# A minibinder against a Mesobacillus MutT/nudix family protein

The binder covers a surface of this MutT/nudix family protein made up of an exposed β-strand edge, a neighbouring hydrophobic patch and the loops around them. In the starting model, the 63-residue minibinder pairs its second strand with that edge and lays its first helix over the patch. Nothing here is measured: all structures and effects on binding are computed.

Target sequence: MNFDTIIEDPLQANVERTIERVAIRAIIMVNNRILLIQSSRGDFKFPGGGLEENESHEECLIREVREETGYIHCIVNDKVGTVTEKKMDEYINNALFQMTSHYYLCDLATDEKQPYNWLGTKLN

Starting binder sequence: MSKLEKKILRLIRVSRDTAEDTVKELEEKLNAKVSVDVMFLDDGNGPGYVVTVYIDLDEEEEQ

Backbone model:
Amino acid sequence: MNFDTIIEDPLQANVERTIERVAIRAIIMVNNRILLIQSSRGDFKFPGGGLEENESHEECLIREVREETGYIHCIVNDKVGTVTEKKMDEYINNALFQMTSHYYLCDLATDEKQPYNWLGTKLN
Amino acid sequence: MSKLEKKILRLIRVSRDTAEDTVKELEEKLNAKVSVDVMFLDDGNGPGYVVTVYIDLDEEEEQ
């Protein structure tokens, strides 16, 4: 599997600058299901996020998966594609926002999640 | 391309447009069962909510 896809909104004629961002995303399958997250804004997306300084793609995915899903044993496998999204930036006038997302197949070594202690509650 | 790759690409495109969608709306867009798990995580900075979403990959009969 190896995809390279561009998703582009209609652009204004007047683009004066480009804002480039990079995200790293995990494709995780658990019990014949694909794992997504729902953000606090309500959107559904693959676990992941932007690289931090001095962080590899693998380190980023392990960190982001733990933070966003609680799974602590993420194994990063093959890179399987990229998606480049282009749209006009919501905050800076006449700016193109370009997000490049790198997708990796990942496995969970165990189903173990970060434990909740005295404050945890699980909704069923 | 494989069936799995097509599903992944479809999920990527749908996720772009899902701001404020409900679970029911997501199930309709994907024609797939969606399960949600809400939990608190204690990562040393205090409790936080996370919402994990599972999209069934069950094989659908092609006909």

Each design is compared with the parent, the best design up to that point. Substitutions are always in the binder.

## Helix 1 and the paired strand

Design 1 combines L4R, E5R and L57V, and is predicted to bind far worse. In the parent, binder Leu4 and Leu57 both rest against target Met29, and binder Glu5 lies on target Met1. The variant has no reliable placement on the target. Adding charge and trimming a leucine around Met29 may spoil a nonpolar contact, but the three effects cannot be separated.

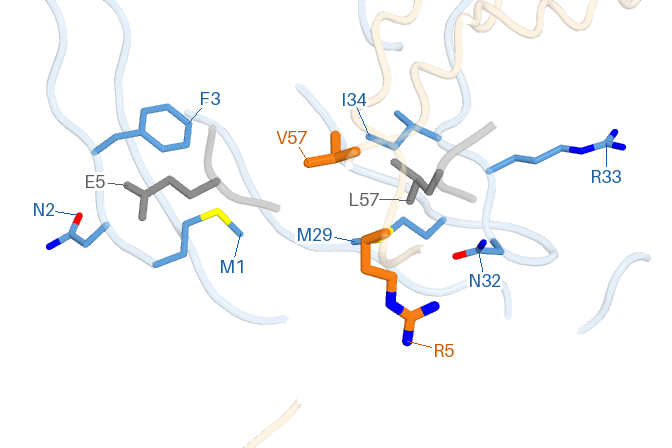
L57V and E5R laid onto the parent's pose near target Met1, Met29 and Ile34, with old side chains gray, new ones orange and target residues blue. These views use one predicted model apiece and draw its polar contacts as dashes; the discussion ignores those that don't recur across predictions.

Design 2, with F40Y and I55V, is predicted to be harmless but no improvement. Binder Phe40 only grazes target Leu119, whereas the tyrosine settles against Trp118 and Leu119. Binder Val55 keeps the isoleucine's backbone hydrogen bond to target Ile34 and its contact with Leu36, as suits another β-branched residue. Binder Val53 loses touch with target Ile37, and the parent is retained.

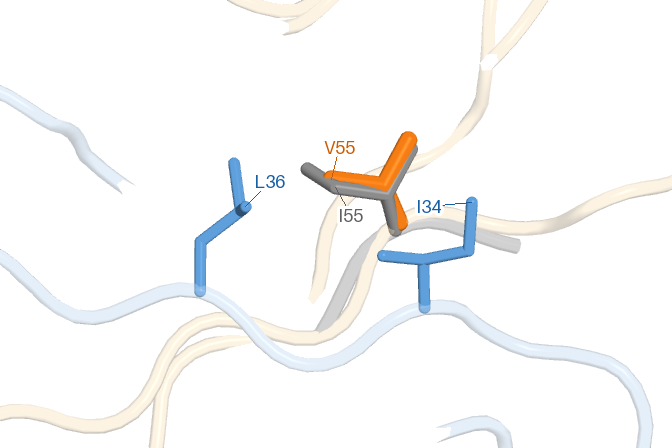
I55V beside target Ile34 and Leu36.

Design 3 carries R13W, T18V and M39L, which the calculation strongly disfavors. In the parent, binder Arg13 leans on target Ile7, Thr18 hydrogen-bonds to the backbone of target Phe44, and Met39 brushes target Thr69. Valine has no hydroxyl and tryptophan is bulky, so either could matter, but the model is too uncertain to show new contacts.

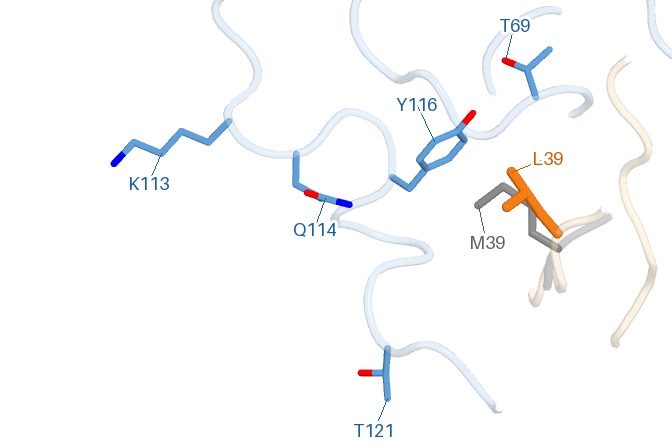
M39L near target Thr69, Lys113 and Tyr116.

Design 4 introduces E5M and A19S, a pair expected to hurt. Binder residue 5 leaves target Met1 for Asn2 and Val80, while residue 19 trades a faint contact with target Asp43 for one with Gly42. Binder Ile8 loses target Met1 and Phe3, and binder Arg16 loses its salt bridge to target Asp9. The methionine's new contacts apparently do not make up for a less well seated helix.

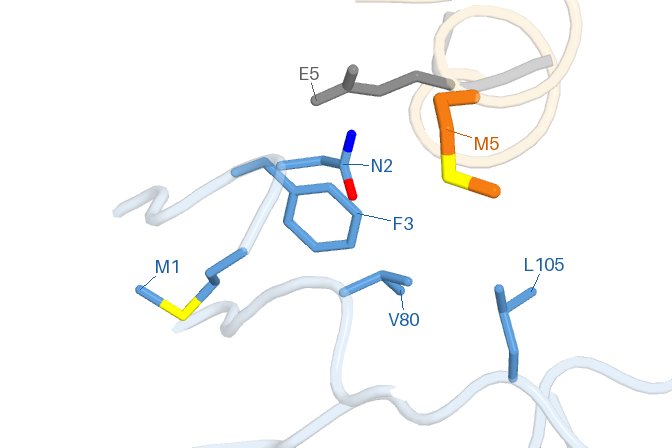
E5M among target Met1, Asn2, Phe3 and Val80.

## The hydrophobic patch and its rim

Design 5 brings together I12L, F40Y and I55M, and is predicted to be very harmful. The parent's Ile12 sits among target Phe3, Phe46, Val83 and Tyr103, and its Ile55 lies on target Leu36. No dependable complex emerges for the variant. F40Y is tolerated in design 2, which casts suspicion on the other substitutions or on the combination.

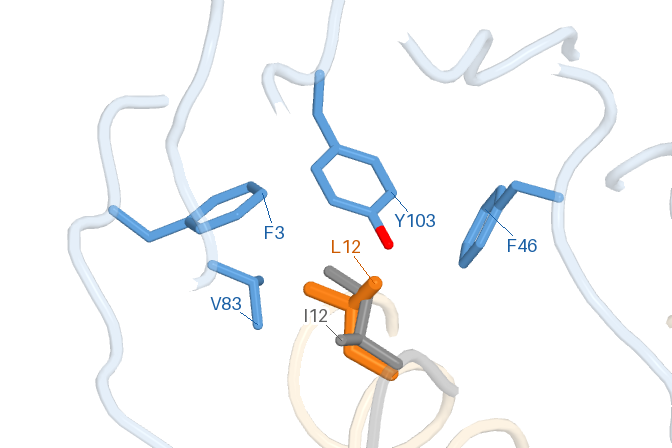
I12L amid target Phe3, Phe46, Val83 and Tyr103.

Design 6 has I8L, V51N and Y54R, and is predicted to bind worse. In the parent, binder Ile8 touches target Met1, Phe3 and Ile27, Val51 pairs with target Gln38, and Tyr54 lies along target Arg33 and Leu35 while hydrogen-bonding to Tyr71. The variant's position is uncertain. Asparagine is a poor strand former, and an arginine would sit near the like charge of target Arg33, so both are possible causes.

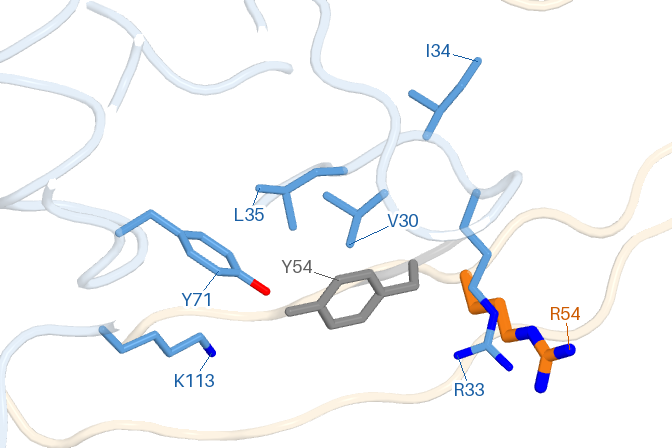
Y54R laid onto the parent's pose near target Arg33, Leu35 and Tyr71.

Design 7, with E5N, I8V and F40Y, is expected to hurt badly. The parent's Glu5 and Ile8 both cover target Met1, and both replacements are shorter. They may leave the target's N-terminal residues poorly covered, although without a trustworthy pose this remains a guess.

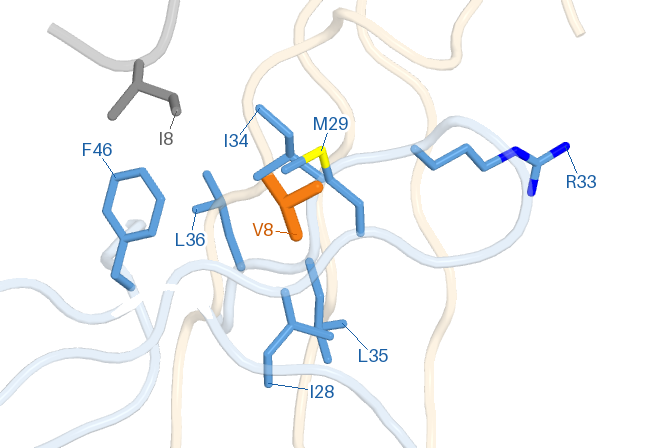
I8V laid onto the parent's pose, with target Met29, Ile34, Leu36 and Phe46.

Design 8 makes the substitutions R16K, V38M and F40Y, and the calculation disfavors it heavily. The parent's Arg16 contacts target Ile7 and forms salt bridges with Asp9 and Glu85, while its Val38 touches target Leu123. The variant cannot be placed with confidence. Lysine preserves the charge, so a simple loss of charge is not the explanation, and the cause stays open.

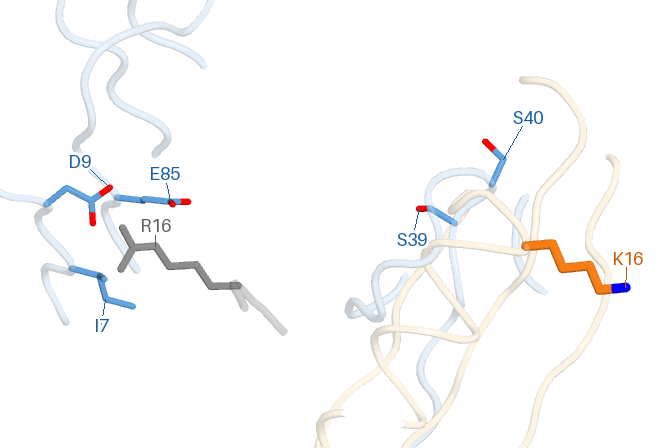
R16K laid onto the parent's pose near target Ile7, Asp9 and Glu85.

## The loops and the strand ends

Design 9 combines E20P, D21M and V38D, and is predicted to bind far better. Binder Glu20 has no lasting contact and Asp21 only skims the target. In the shifted pose of the variant, Pro20 rests on target Gly42, and Met21 lies against target Phe44 while its backbone hydrogen-bonds to Gln38 and Gly42. Binder Asp38 exchanges the valine's contact with target Leu123 for a salt bridge to Lys113.

Proline may stiffen the loop, and methionine suits an aromatic neighbour better than aspartate does, though no substitution is tested alone. These gains seem to outweigh the losses, which include the hydrogen bond from binder Thr18 and the bridge from binder Arg16 to target Asp9. Design 9 becomes the parent.

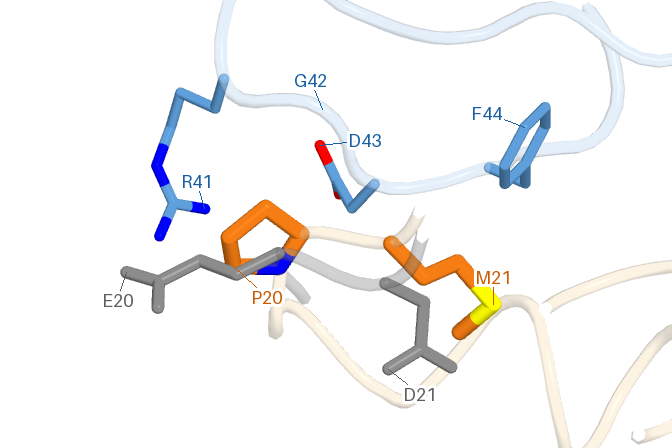
D21M and E20P beside target Arg41, Gly42, Asp43 and Phe44.

Design 10 adds E5L, T18R and L57Y, with essentially no predicted change in binding. Binder Leu5 stays on target Met1. Arg18 replaces the threonine's light touch on target Asp43 with a salt bridge to Glu85 and a backbone hydrogen bond to Arg41. Binder Tyr57 still touches target Asn32 but loses the leucine's backbone bond to it and the contact with Ile34. Gains and losses may cancel, and nothing is carried forward.

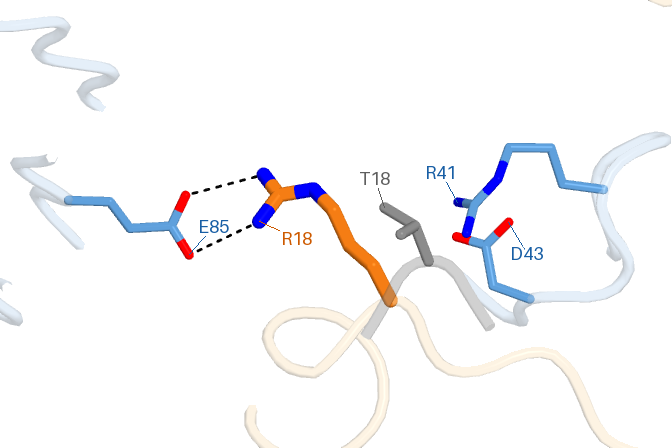
T18R with target Arg41, Asp43 and Glu85.

Design 11 carries P20Q, F40M and Y54I, and is predicted to be severely harmful. Binder residue 20 leaves target Gly42, and residue 40 leaves target Thr69. Of the tyrosine's partners (target Val30, Arg33, Leu35 and Tyr71), binder Ile54 keeps only Arg33. Binder Met21 also loses its backbone bond to Gly42, which fits the idea that the proline holds this loop in shape.

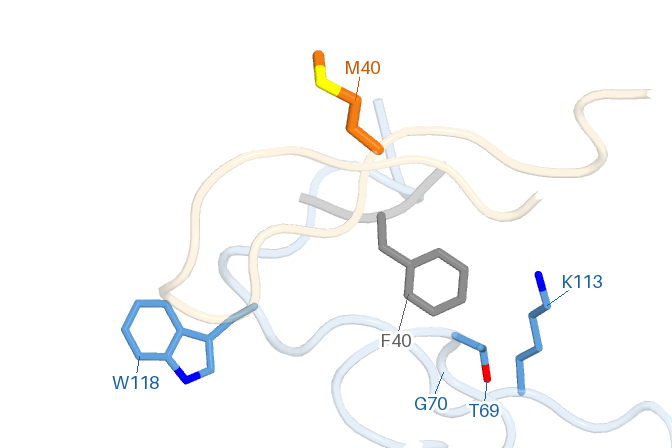
F40M near target Thr69, Gly70, Lys113 and Trp118.

Design 12, with D42Q, G44H and I55E, is disfavored by the calculation. Binder residues 42 and 44 make no persistent contact before or after. Glu55 loses the isoleucine's backbone bond to target Ile34 and its contact with Leu36, and merely brushes Asn32. The pose moves, and the salt bridge from binder Asp38 to target Lys113 breaks. A carboxylate probably fits this nonpolar strand position poorly.

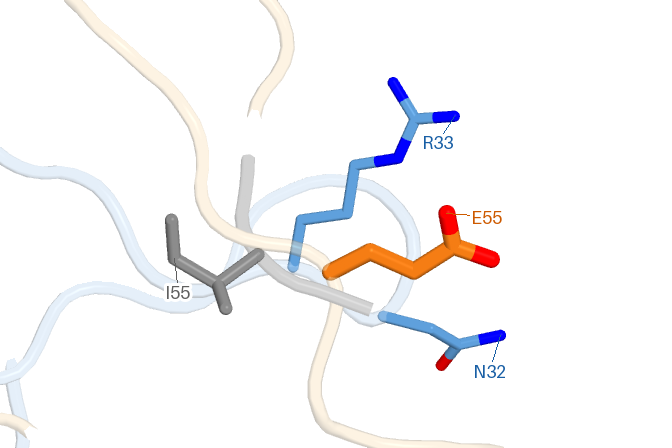
I55E near target Asn32 and Arg33, with the parent laid onto the new pose.

## The helix face and the two strands

Design 13 introduces S15E and Y49L, which are predicted to be helpful. Binder Ser15 touches only target Phe46. The longer glutamate forms a salt bridge with target Arg25, hydrogen-bonds to Tyr103 and the Phe46 backbone, and lies against Lys45. Binder residue 49 remains at the fringe of target Gln38, Ser39 and Ser40. The contacts point to Glu15 as the likelier contributor, though it is not isolated. This design becomes the parent.

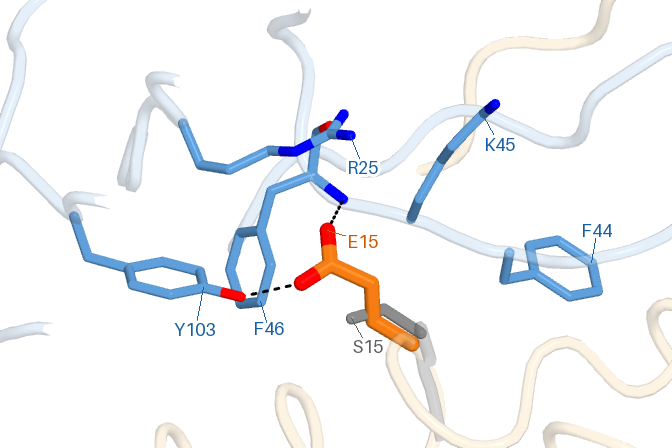
S15E among target Arg25, Lys45, Phe46 and Tyr103.

Design 14 has I12L, V23G and Y54E, and the calculation treats it as neutral. Binder Leu12 keeps the isoleucine's contacts with target Phe3, Phe46 and Tyr103, so leucine can fit here despite design 5. Binder residue 23 stays marginal to target Phe44. Glu54 retains only target Arg33, showing that the tyrosine is not indispensable. The pose shifts, and new hydrogen bonds from binder Asp42 and Asn45 to target Ser40 may offset the losses. The parent stays.

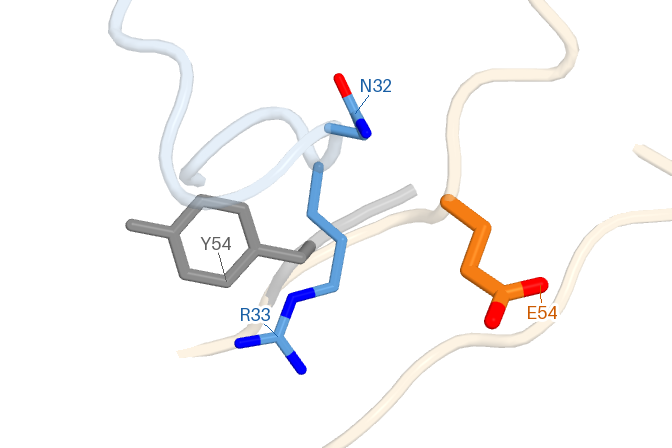
Y54E near target Asn32 and Arg33, with the parent laid onto the new pose.

Design 15 combines L11D, F40Y and Y54M, and is predicted to bind much worse. Binder Leu11 touches target Ile34 and Phe46, but the aspartate reaches only Phe46. Binder residue 40 swaps side-chain contacts with target Glu68 and Thr69 for a hydrogen bond to the Glu68 backbone and contact with Tyr116. Met54 keeps the tyrosine's packing but not its bond to target Tyr71. Since other designs tolerate F40Y or the loss of Tyr54, a charge in the hydrophobic patch is the leading suspect.

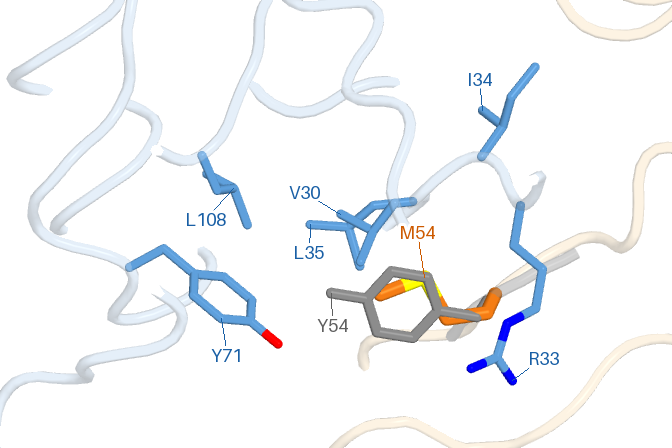
Y54M beside target Val30, Arg33, Leu35 and Tyr71.

Design 16, with R16I, L41P and D43P, is favored by the calculation. Binder Ile16 keeps the arginine's contacts with target Ile7 and Val83. It gives up the salt bridge to Glu85, but also removes a positive charge from beside target Arg25, which may be a worthwhile trade. Binder Pro41 meets target Tyr116, Asn117 and Trp118, where the leucine has no steady partner, while Pro43 just reaches target Ser40. The pose shifts, binder Asp38 gains a hydrogen bond to target Tyr116, and binder Val51 leaves target Gln38. All three substitutions are kept.

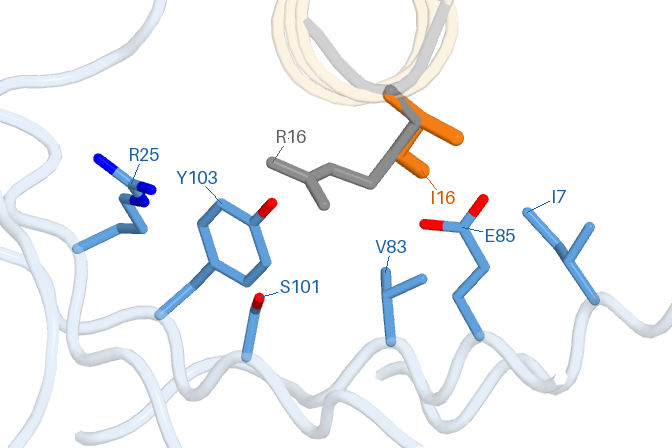
R16I among target Ile7, Arg25, Val83 and Glu85.

## The assembled interface

Design 16 is the best overall and is predicted to bind far better than the start, with a confidently modelled interface. It carries S15E, R16I, E20P, D21M, V38D, L41P, D43P and Y49L. Its second strand has slid by two residues, so binder Leu49, Val51, Val53 and Ile55 now pair with target Gln38, Leu36, Ile34 and Asn32, respectively.

Final binder sequence: MSKLEKKILRLIRVEIDTAPMTVKELEEKLNAKVSVDDMFPDPGNGPGLVVTVYIDLDEEEEQ

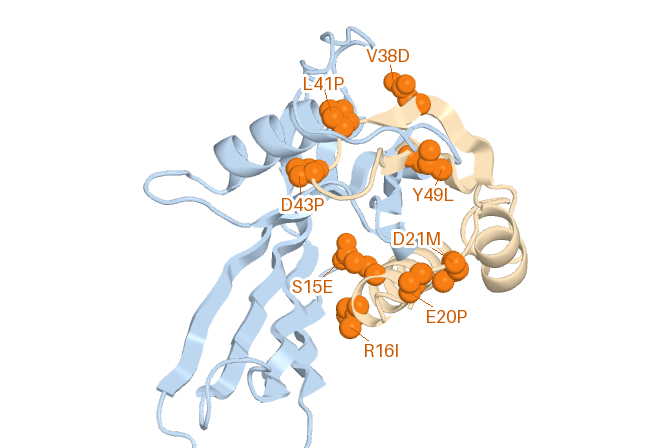
The final complex, with the target pale blue, the binder pale orange and side chains that differ from the start as orange spheres.

## What this target wants

The predictions favor a binder strand paired with the target edge from Asn32 to Gln38, with nonpolar, mostly β-branched side chains at binder positions 51, 53 and 55. On helix 1, they favor aliphatic residues at 4, 8, 11, 12 and 16 to cover the patch around target Phe3, Ile7, Met29, Ile34 and Phe46.

Around that core, the calculation favors acids at binder positions 15 and 38, facing target Arg25 and Lys113. It also favors Pro20 and Met21 against target Gly42 and Phe44, and Pro41 against target Tyr116 and Trp118. These preferences are inferred from substitutions made in groups.

The predictions argue against a charge at binder position 4, 11 or 55, replacing Pro20, and probably a positive charge close to target Arg25. Binder positions 5, 18, 54 and 57 accept different side chains in some combinations, but no design that changes them is predicted to bind better.